Scientist: A leucine on the target's first helix lies among several side chains of our 81-residue starting minibinder. The target is a DUF3024 domain-containing protein from Actinopolymorpha pittospori.

Target sequence: MTINDALGAVEARLAARRDTSETYARKLKDRLDGLYETKVYELGDTWAVQVRYPQDRTTWLTIRCVMYDDKPHWEWSRWLRSIADGDDLEAVVVYLRRLFAGQLT

Starting binder: SYESKEVREERRELLEKILKPAEDDIEKYIETLKEMLKAAKKRIKKAKKKGKYELYRQYKEMYKAASNSLKRALKRLEKNQ

The predicted pose of the binder on its target:
Amino acid sequence: MTINDALGAVEARLAARRDTSETYARKLKDRLDGLYETKVYELGDTWAVQVRYPQDRTTWLTIRCVMYDDKPHWEWSRWLRSIADGDDLEAVVVYLRRLFAGQLT
Amino acid sequence: SYESKEVREERRELLEKILKPAEDDIEKYIETLKEMLKAAKKRIKKAKKKGKYELYRQYKEMYKAASNSLKRALKRLEKNQ
């Protein structure tokens, strides 16, 4: 294995992680359509979904699709708090419903 | 962001694969490490300029690992002279 092959492999792996995070972020946006006002966008090395607070139109919550060992995971960006596995879109919906109802700290 | 043990081990394995052809030749081993440091430094600068911060961090960790290996190899060479 050449030096350039090894360094290129690192870059290729991170690019694949970014592509995966985009797919997951778009799936989450699709699941939240009709429930909340959302935006999907690229944020640093990953993709994220912004969700507008229903009771405070000036406030947005950002959920990032972070890759833990190449596995997608949902994280609340502001507090770096884990929400759910990337495949568990319903857990994100439950989390948001509880958060907006004031049932989370 | 959190980095698992598996990711660290994969990064170490890449360095080991680069060094394997020179494992029995200390001077070639040192030369390979110097080439690795030069190449990694170039990629670190490029990643920083493009704002690719996770790639920058990964290349910095590879640079650090190769630098430590070089220091150990130079100490071994010095002791054997």
């Amino acid at each position: 294995m050449t030096i350039n092959d090894a360094l290129g492999a690192v870059e290729a792996r991170l690019a694949a992680r970014r592509d995966t995070s985009e797919t997951y972020a778009r799936k989450l946006k699709d699941r939240l359509d009709g429930l909340y006002e959302t935006k999907v966008y690229e944020l640093g090395d990953t993709w994220a979904v912004q969700v507008r607070y229903p009771q405070d139109r000036t406030t947005w919550l950002t959920i990032r699709c972070v890759m833990y060992d190449d596995k997608p995971h949902w994280e609340w960006s502001r507090w770096l708090r884990s929400i759910a596995d990337g495949d568990d879109l319903e857990a994100v919906v439950v989390y948001l419903r509880r958060l907006f109802a004031g049932q989370l700290t | 962001s959190y980095e698992s043990k598996e990711v660290r081990e994969e990064r170490r394995e890449l360095l080991e694969k680069i060094l394997k052809p020179a494992e029995d030749d200390i001077e070639k081993y040192i030369e390979t490490l110097k080439e690795m440091l030069k190449a990694a430094k170039k990629r670190i600068k490029k990643a920083k300029k493009k704002g690719k911060y996770e790639l920058y961090r990964q290349y910095k960790e590879m640079y650090k690992a190769a630098s430590n290996s070089l220091k150990r190899a130079l100490k071994r060479l010095e002791k054997n002279q």

Colleague: The structures and effects on binding are a prediction model's presumably reasonable guesses, and none is measured.

Scientist: What does Q58M do in the binder's third helix?

Colleague: Computed binding goes down. Q58 rests against target V10, while the mutant cannot be placed reliably. Methionine might seem suited to a valine neighbour, so that contact doesn't explain the loss.

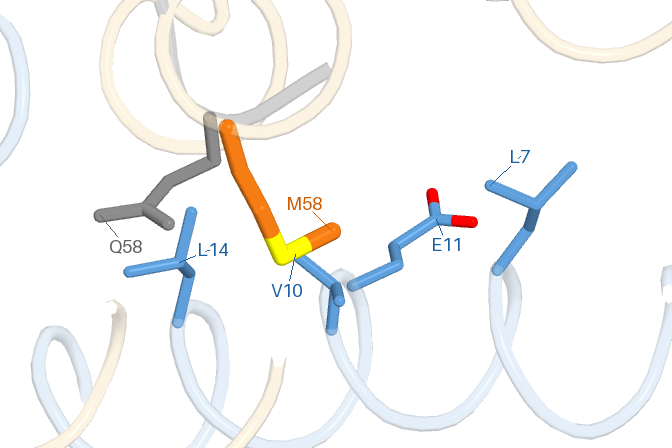
Q58M laid onto the earlier pose near target L7, V10, E11 and L14, with the old side chain gray, the new one orange and target residues blue. Throughout, dashed lines are the polar contacts of just the one model drawn; the discussion ignores those that don't recur across predictions.

Scientist: And E6H and K17M in helix 1, with L55R in helix 3?

Colleague: That mutant ranks far worse, with no dependable pose. Binder E6 sits near the similarly charged target D69, K17 touches target M1, and L55 nestles against target V10, E11 and L14. Arginine may suit that largely nonpolar patch poorly, but no single substitution can be blamed.

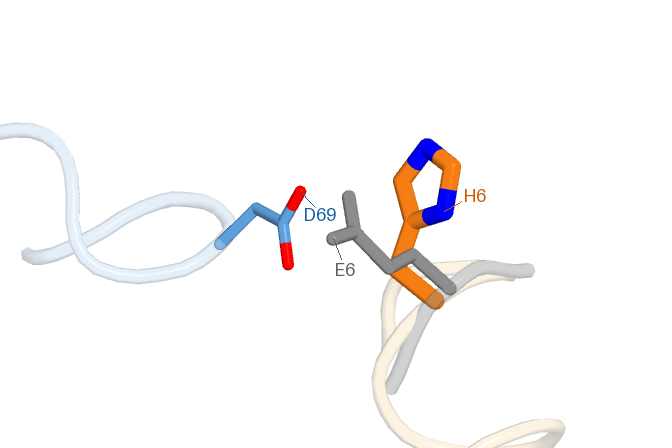
E6H laid onto the earlier pose beside target D69.

Scientist: What about K17A, Y53K and Y59L together?

Colleague: Predicted affinity is about unchanged, so we keep the starting design. A17 still touches target M1, and K53 gains a backbone hydrogen bond to target D45. In helix 3, Y59 contacts target L7 and V10 and hydrogen-bonds to the L7 backbone, whereas L59 only grazes L7. Binder Q58 also shifts from target V10 to R13 and L14, and M62 leaves target L7. Gains and losses may cancel.

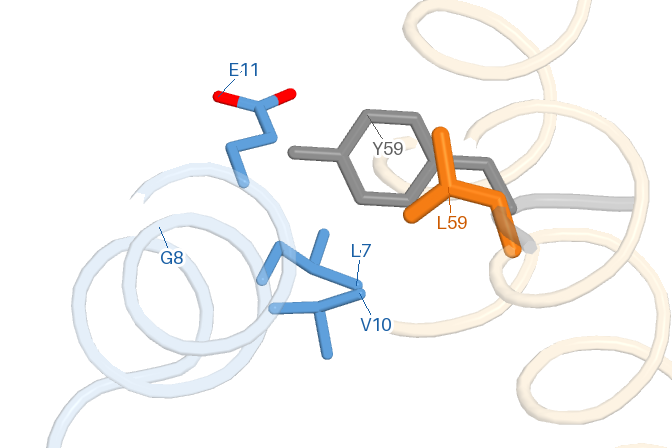
Y59L with target L7, G8, V10 and E11.

Scientist: How does Y53E fare, at the start of helix 3?

Colleague: It ranks about the same and is set aside. Neither side chain keeps a consistent target contact, which probably explains the tolerance.

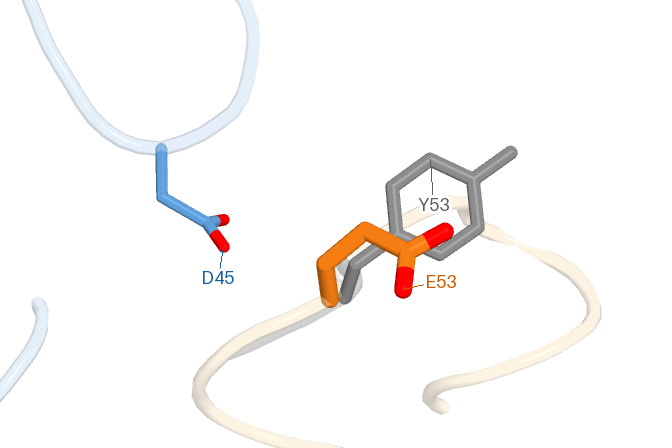
Y53E with target D45.

Scientist: And L14F in the binder's first helix?

Colleague: Computed binding holds level, so leucine stays. Phenylalanine keeps target M1 and A6 and also reaches A9 and V10. Binder Q58 gains target R13 and L14, while I18 loses target A6. Wider contact brings no evident benefit here.

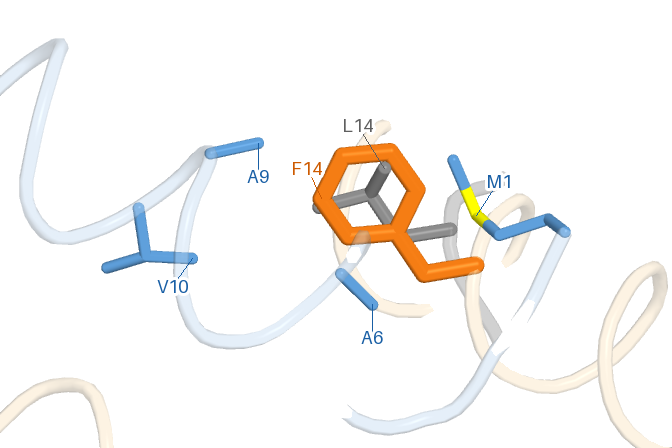
L14F with target M1, A6, A9 and V10.

Scientist: What happens with M36E in helix 2?

Colleague: Predicted affinity decreases sharply. M36 lies against target I3 and L7, and the mutant's placement becomes uncertain. Burying a carboxylate against those hydrocarbon side chains would probably cost it water without supplying a polar partner.

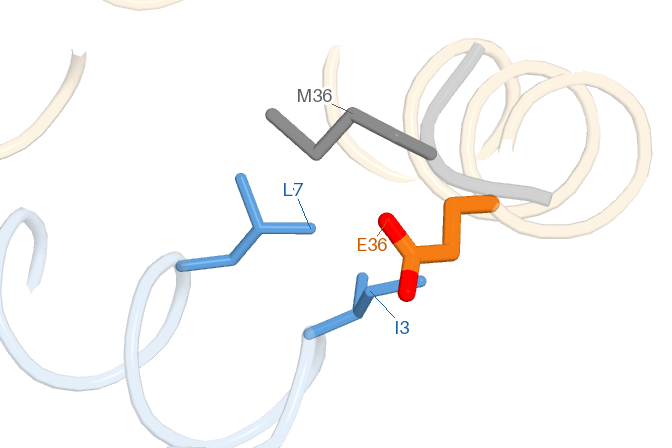
M36E laid onto the earlier pose beside target I3 and L7.

Scientist: What about L55F alone?

Colleague: It is computed to be strongly unfavorable. Leucine's fit against target V10, E11 and L14 gives way to an unreliable pose. Both residues are hydrophobic, so I suspect the ring's size or shape.

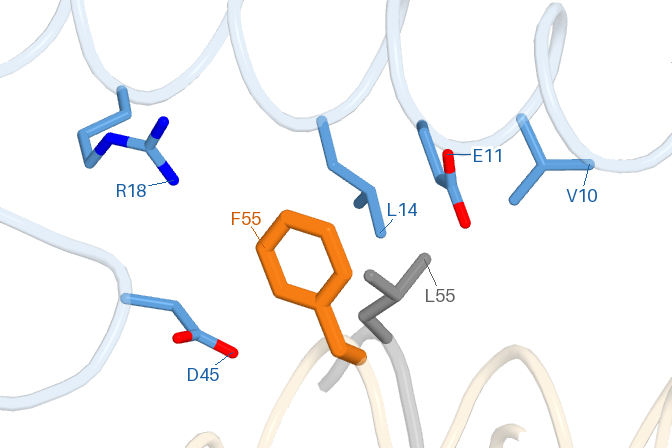
L55F with target V10, E11, L14, R18 and D45.

Scientist: And R43Y in helix 2?

Colleague: The mutant ranks worse and has no well-defined placement. R43 leans on target L7 and forms a salt bridge with target E11. Tyrosine cannot supply that positive charge, a likely reason for the decline.

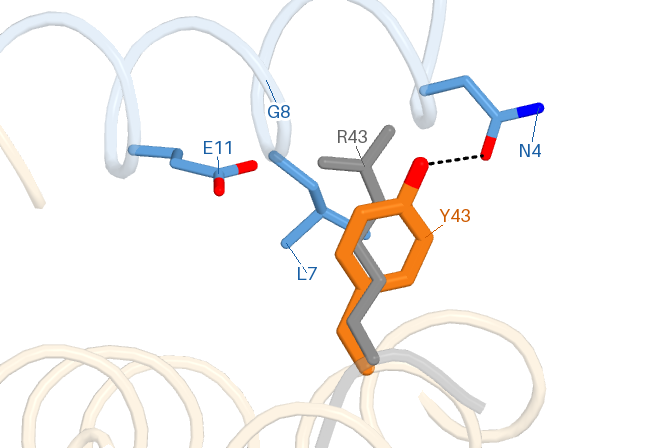
R43Y with target N4, L7, G8 and E11.

Scientist: What does K52Y do, in the loop before helix 3?

Colleague: Computed binding goes up, and this becomes the current lead. Lysine only brushes target E11, whereas tyrosine lies against target R18. An aromatic ring can pair well with arginine's flat, charged end, which may be the benefit.

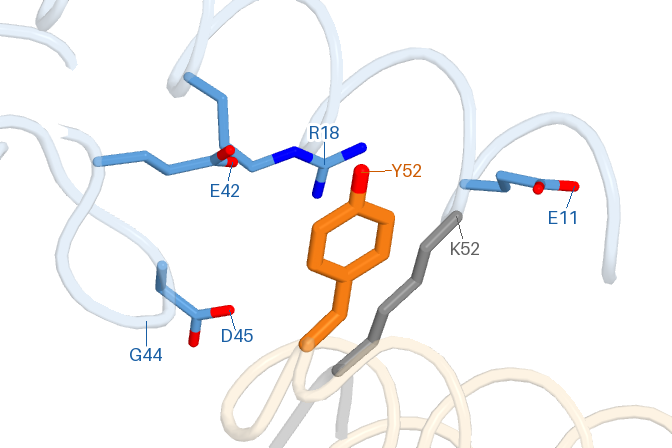
K52Y with target E11, R18, E42, G44 and D45.

Scientist: With Y52 in place, how does L55F fare?

Colleague: It ranks far worse than the current lead. Leucine still meets target V10, E11 and L14, and phenylalanine again leaves the pose in doubt. The altered loop apparently makes the ring no easier to accommodate.

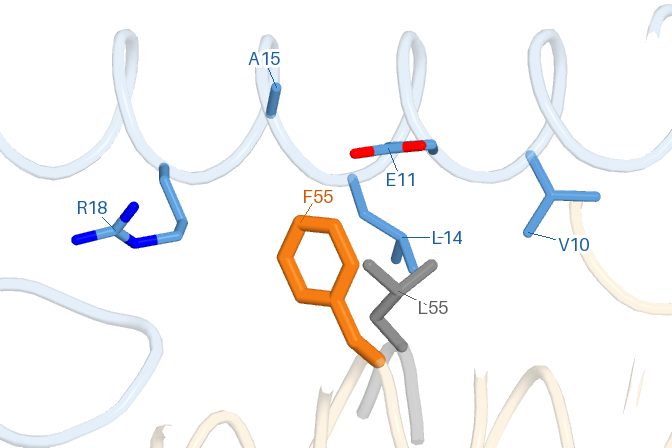
L55F with target V10, E11, L14, A15 and R18.

Scientist: And I18V in helix 1?

Colleague: Predicted affinity hardly moves, so isoleucine stays. The shorter valine keeps target I3 but loses A6, while binder Y52 gains a hydrogen bond to target E42, perhaps compensating.

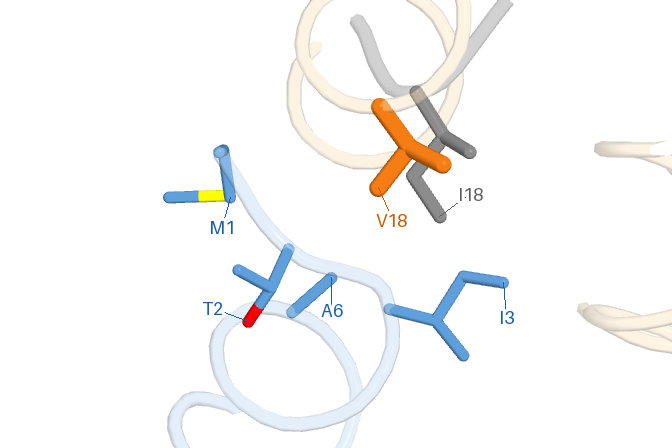
I18V with target M1, T2, I3 and A6.

Scientist: What about E54Y in helix 3?

Colleague: That substitution is computed to be unfavorable. It removes a negative charge beside target D45 and keeps both packing and a backbone hydrogen bond there, but loses target L14. Binder E6 also comes near the similarly charged target D70. These costs may outweigh Y52's new contacts with target G44 and D45.

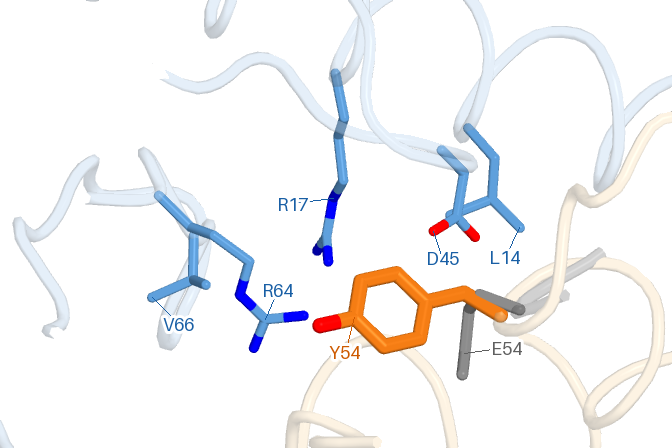
E54Y with target L14, R17, D45, R64 and V66.

Scientist: Suppose we combine G51A in the loop with Y53A and L55Q?

Colleague: Computed binding goes down steeply, and no trustworthy pose emerges. G51 only skims target G44 and D45, and Y53 skims D45, whereas L55 sits against target V10, E11 and L14. Polar glutamine is a plausible cause, though losing glycine's flexibility could also matter.

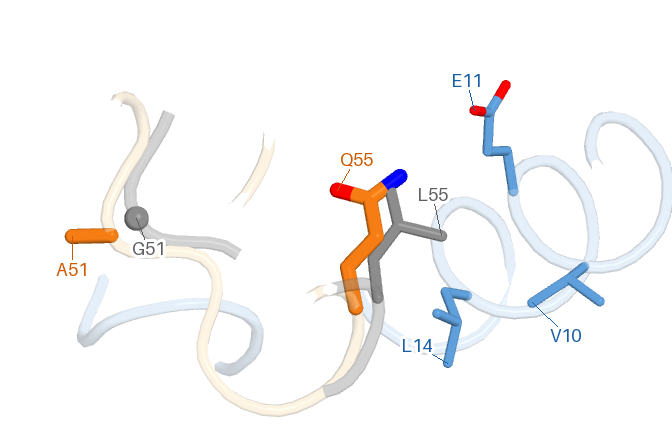
L55Q and G51A with target V10, E11 and L14.

Scientist: What does V7D do in helix 1?

Colleague: Predicted affinity increases, so the current lead now carries K52Y and V7D. Valine has no lasting target contact, but aspartate forms salt bridges with target R13 and R17, probably the source of the gain. Binder Y2 also picks up target V66 and a hydrogen bond to E75, while Q58 loses target V10.

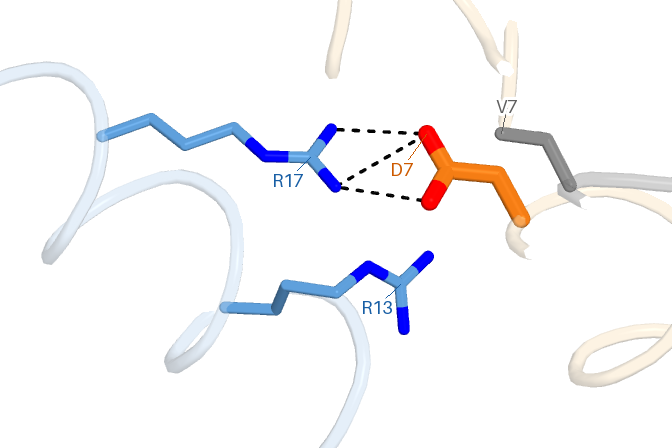
V7D with target R13 and R17.

Scientist: And nearby E9Q?

Colleague: It is computed to be roughly neutral and isn't kept. Neither residue consistently reaches the target, so this charge seems to matter little.

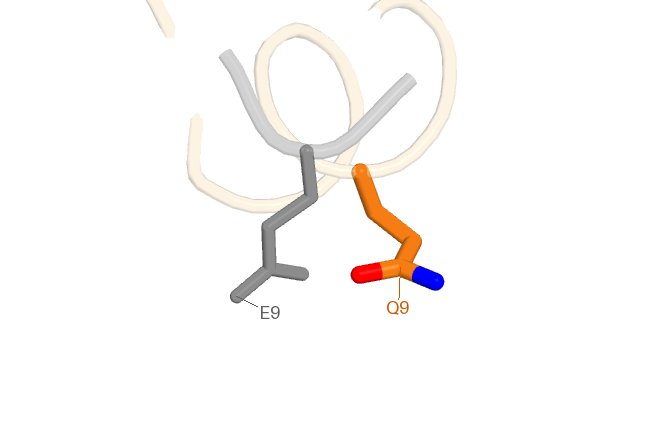
E9Q, with no target residue close enough to draw.

Scientist: How about Y53P, Y59L and K64R, all in helix 3?

Colleague: The mutant ranks better, and all three join the current lead. Y53's backbone hydrogen bond to target D45 gives way to proline resting on G44 and D45. L59 loses tyrosine's packing and hydrogen bond, only grazing target L7 and E11, and position 64 has no regular contact either way. Binder A40 now meets target L7, R43 lies against target E11, and Y52 hydrogen-bonds to target E42, while E54 loses target L14 and L55 loses target V10. Proline often suits the start of a helix, but no substitution can be credited alone.

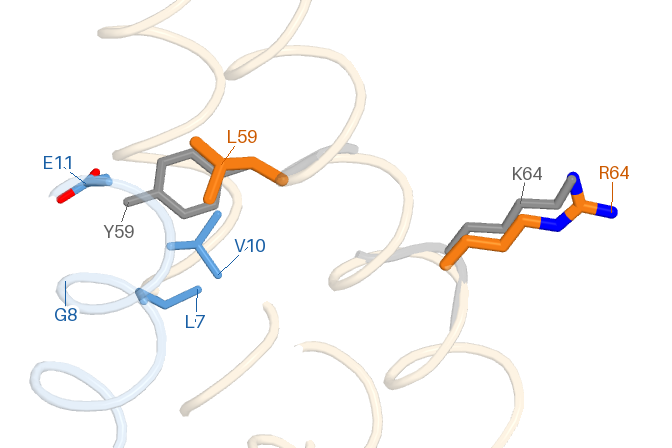
Y59L and K64R with target L7, G8, V10 and E11.

Scientist: Which design is best overall?

Colleague: The one carrying V7D, K52Y, Y53P, Y59L and K64R. It ranks far better than the start, and its interface is predicted with confidence.

Final binder: SYESKEDREERRELLEKILKPAEDDIEKYIETLKEMLKAAKKRIKKAKKKGYPELYRQLKEMYRAASNSLKRALKRLEKNQ

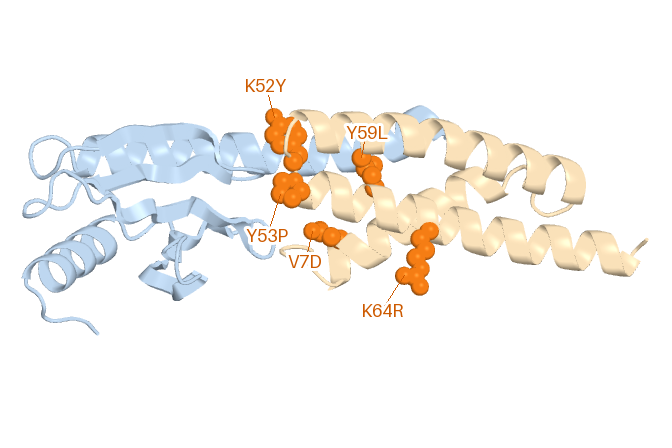
The whole final complex, with the target pale blue, the binder pale orange and side chains that differ from the start as orange spheres.

Scientist: So what does this target want from a binder?

Colleague: The predictions favor a nonpolar centre over the target's first helix. Binder M36 covers target I3 and L7, supported by binder L14, I18, A40 and M62, and leucine at 55 fits against target E11 and L14. Around that centre they favor complementary charges: arginine at 43 for target E11, and acidic residues at 7 and 10 for target R13 and R17. Tyrosine at 52 suits target R18 and E42, and glutamine is preferred to methionine at 58. P53, L59 and R64 in the binder are favored as a group.

They argue against glutamate at 36, tyrosine at 43 or 54, and phenylalanine at 55. Arginine and glutamine at 55 also look risky, though each appears only alongside other substitutions.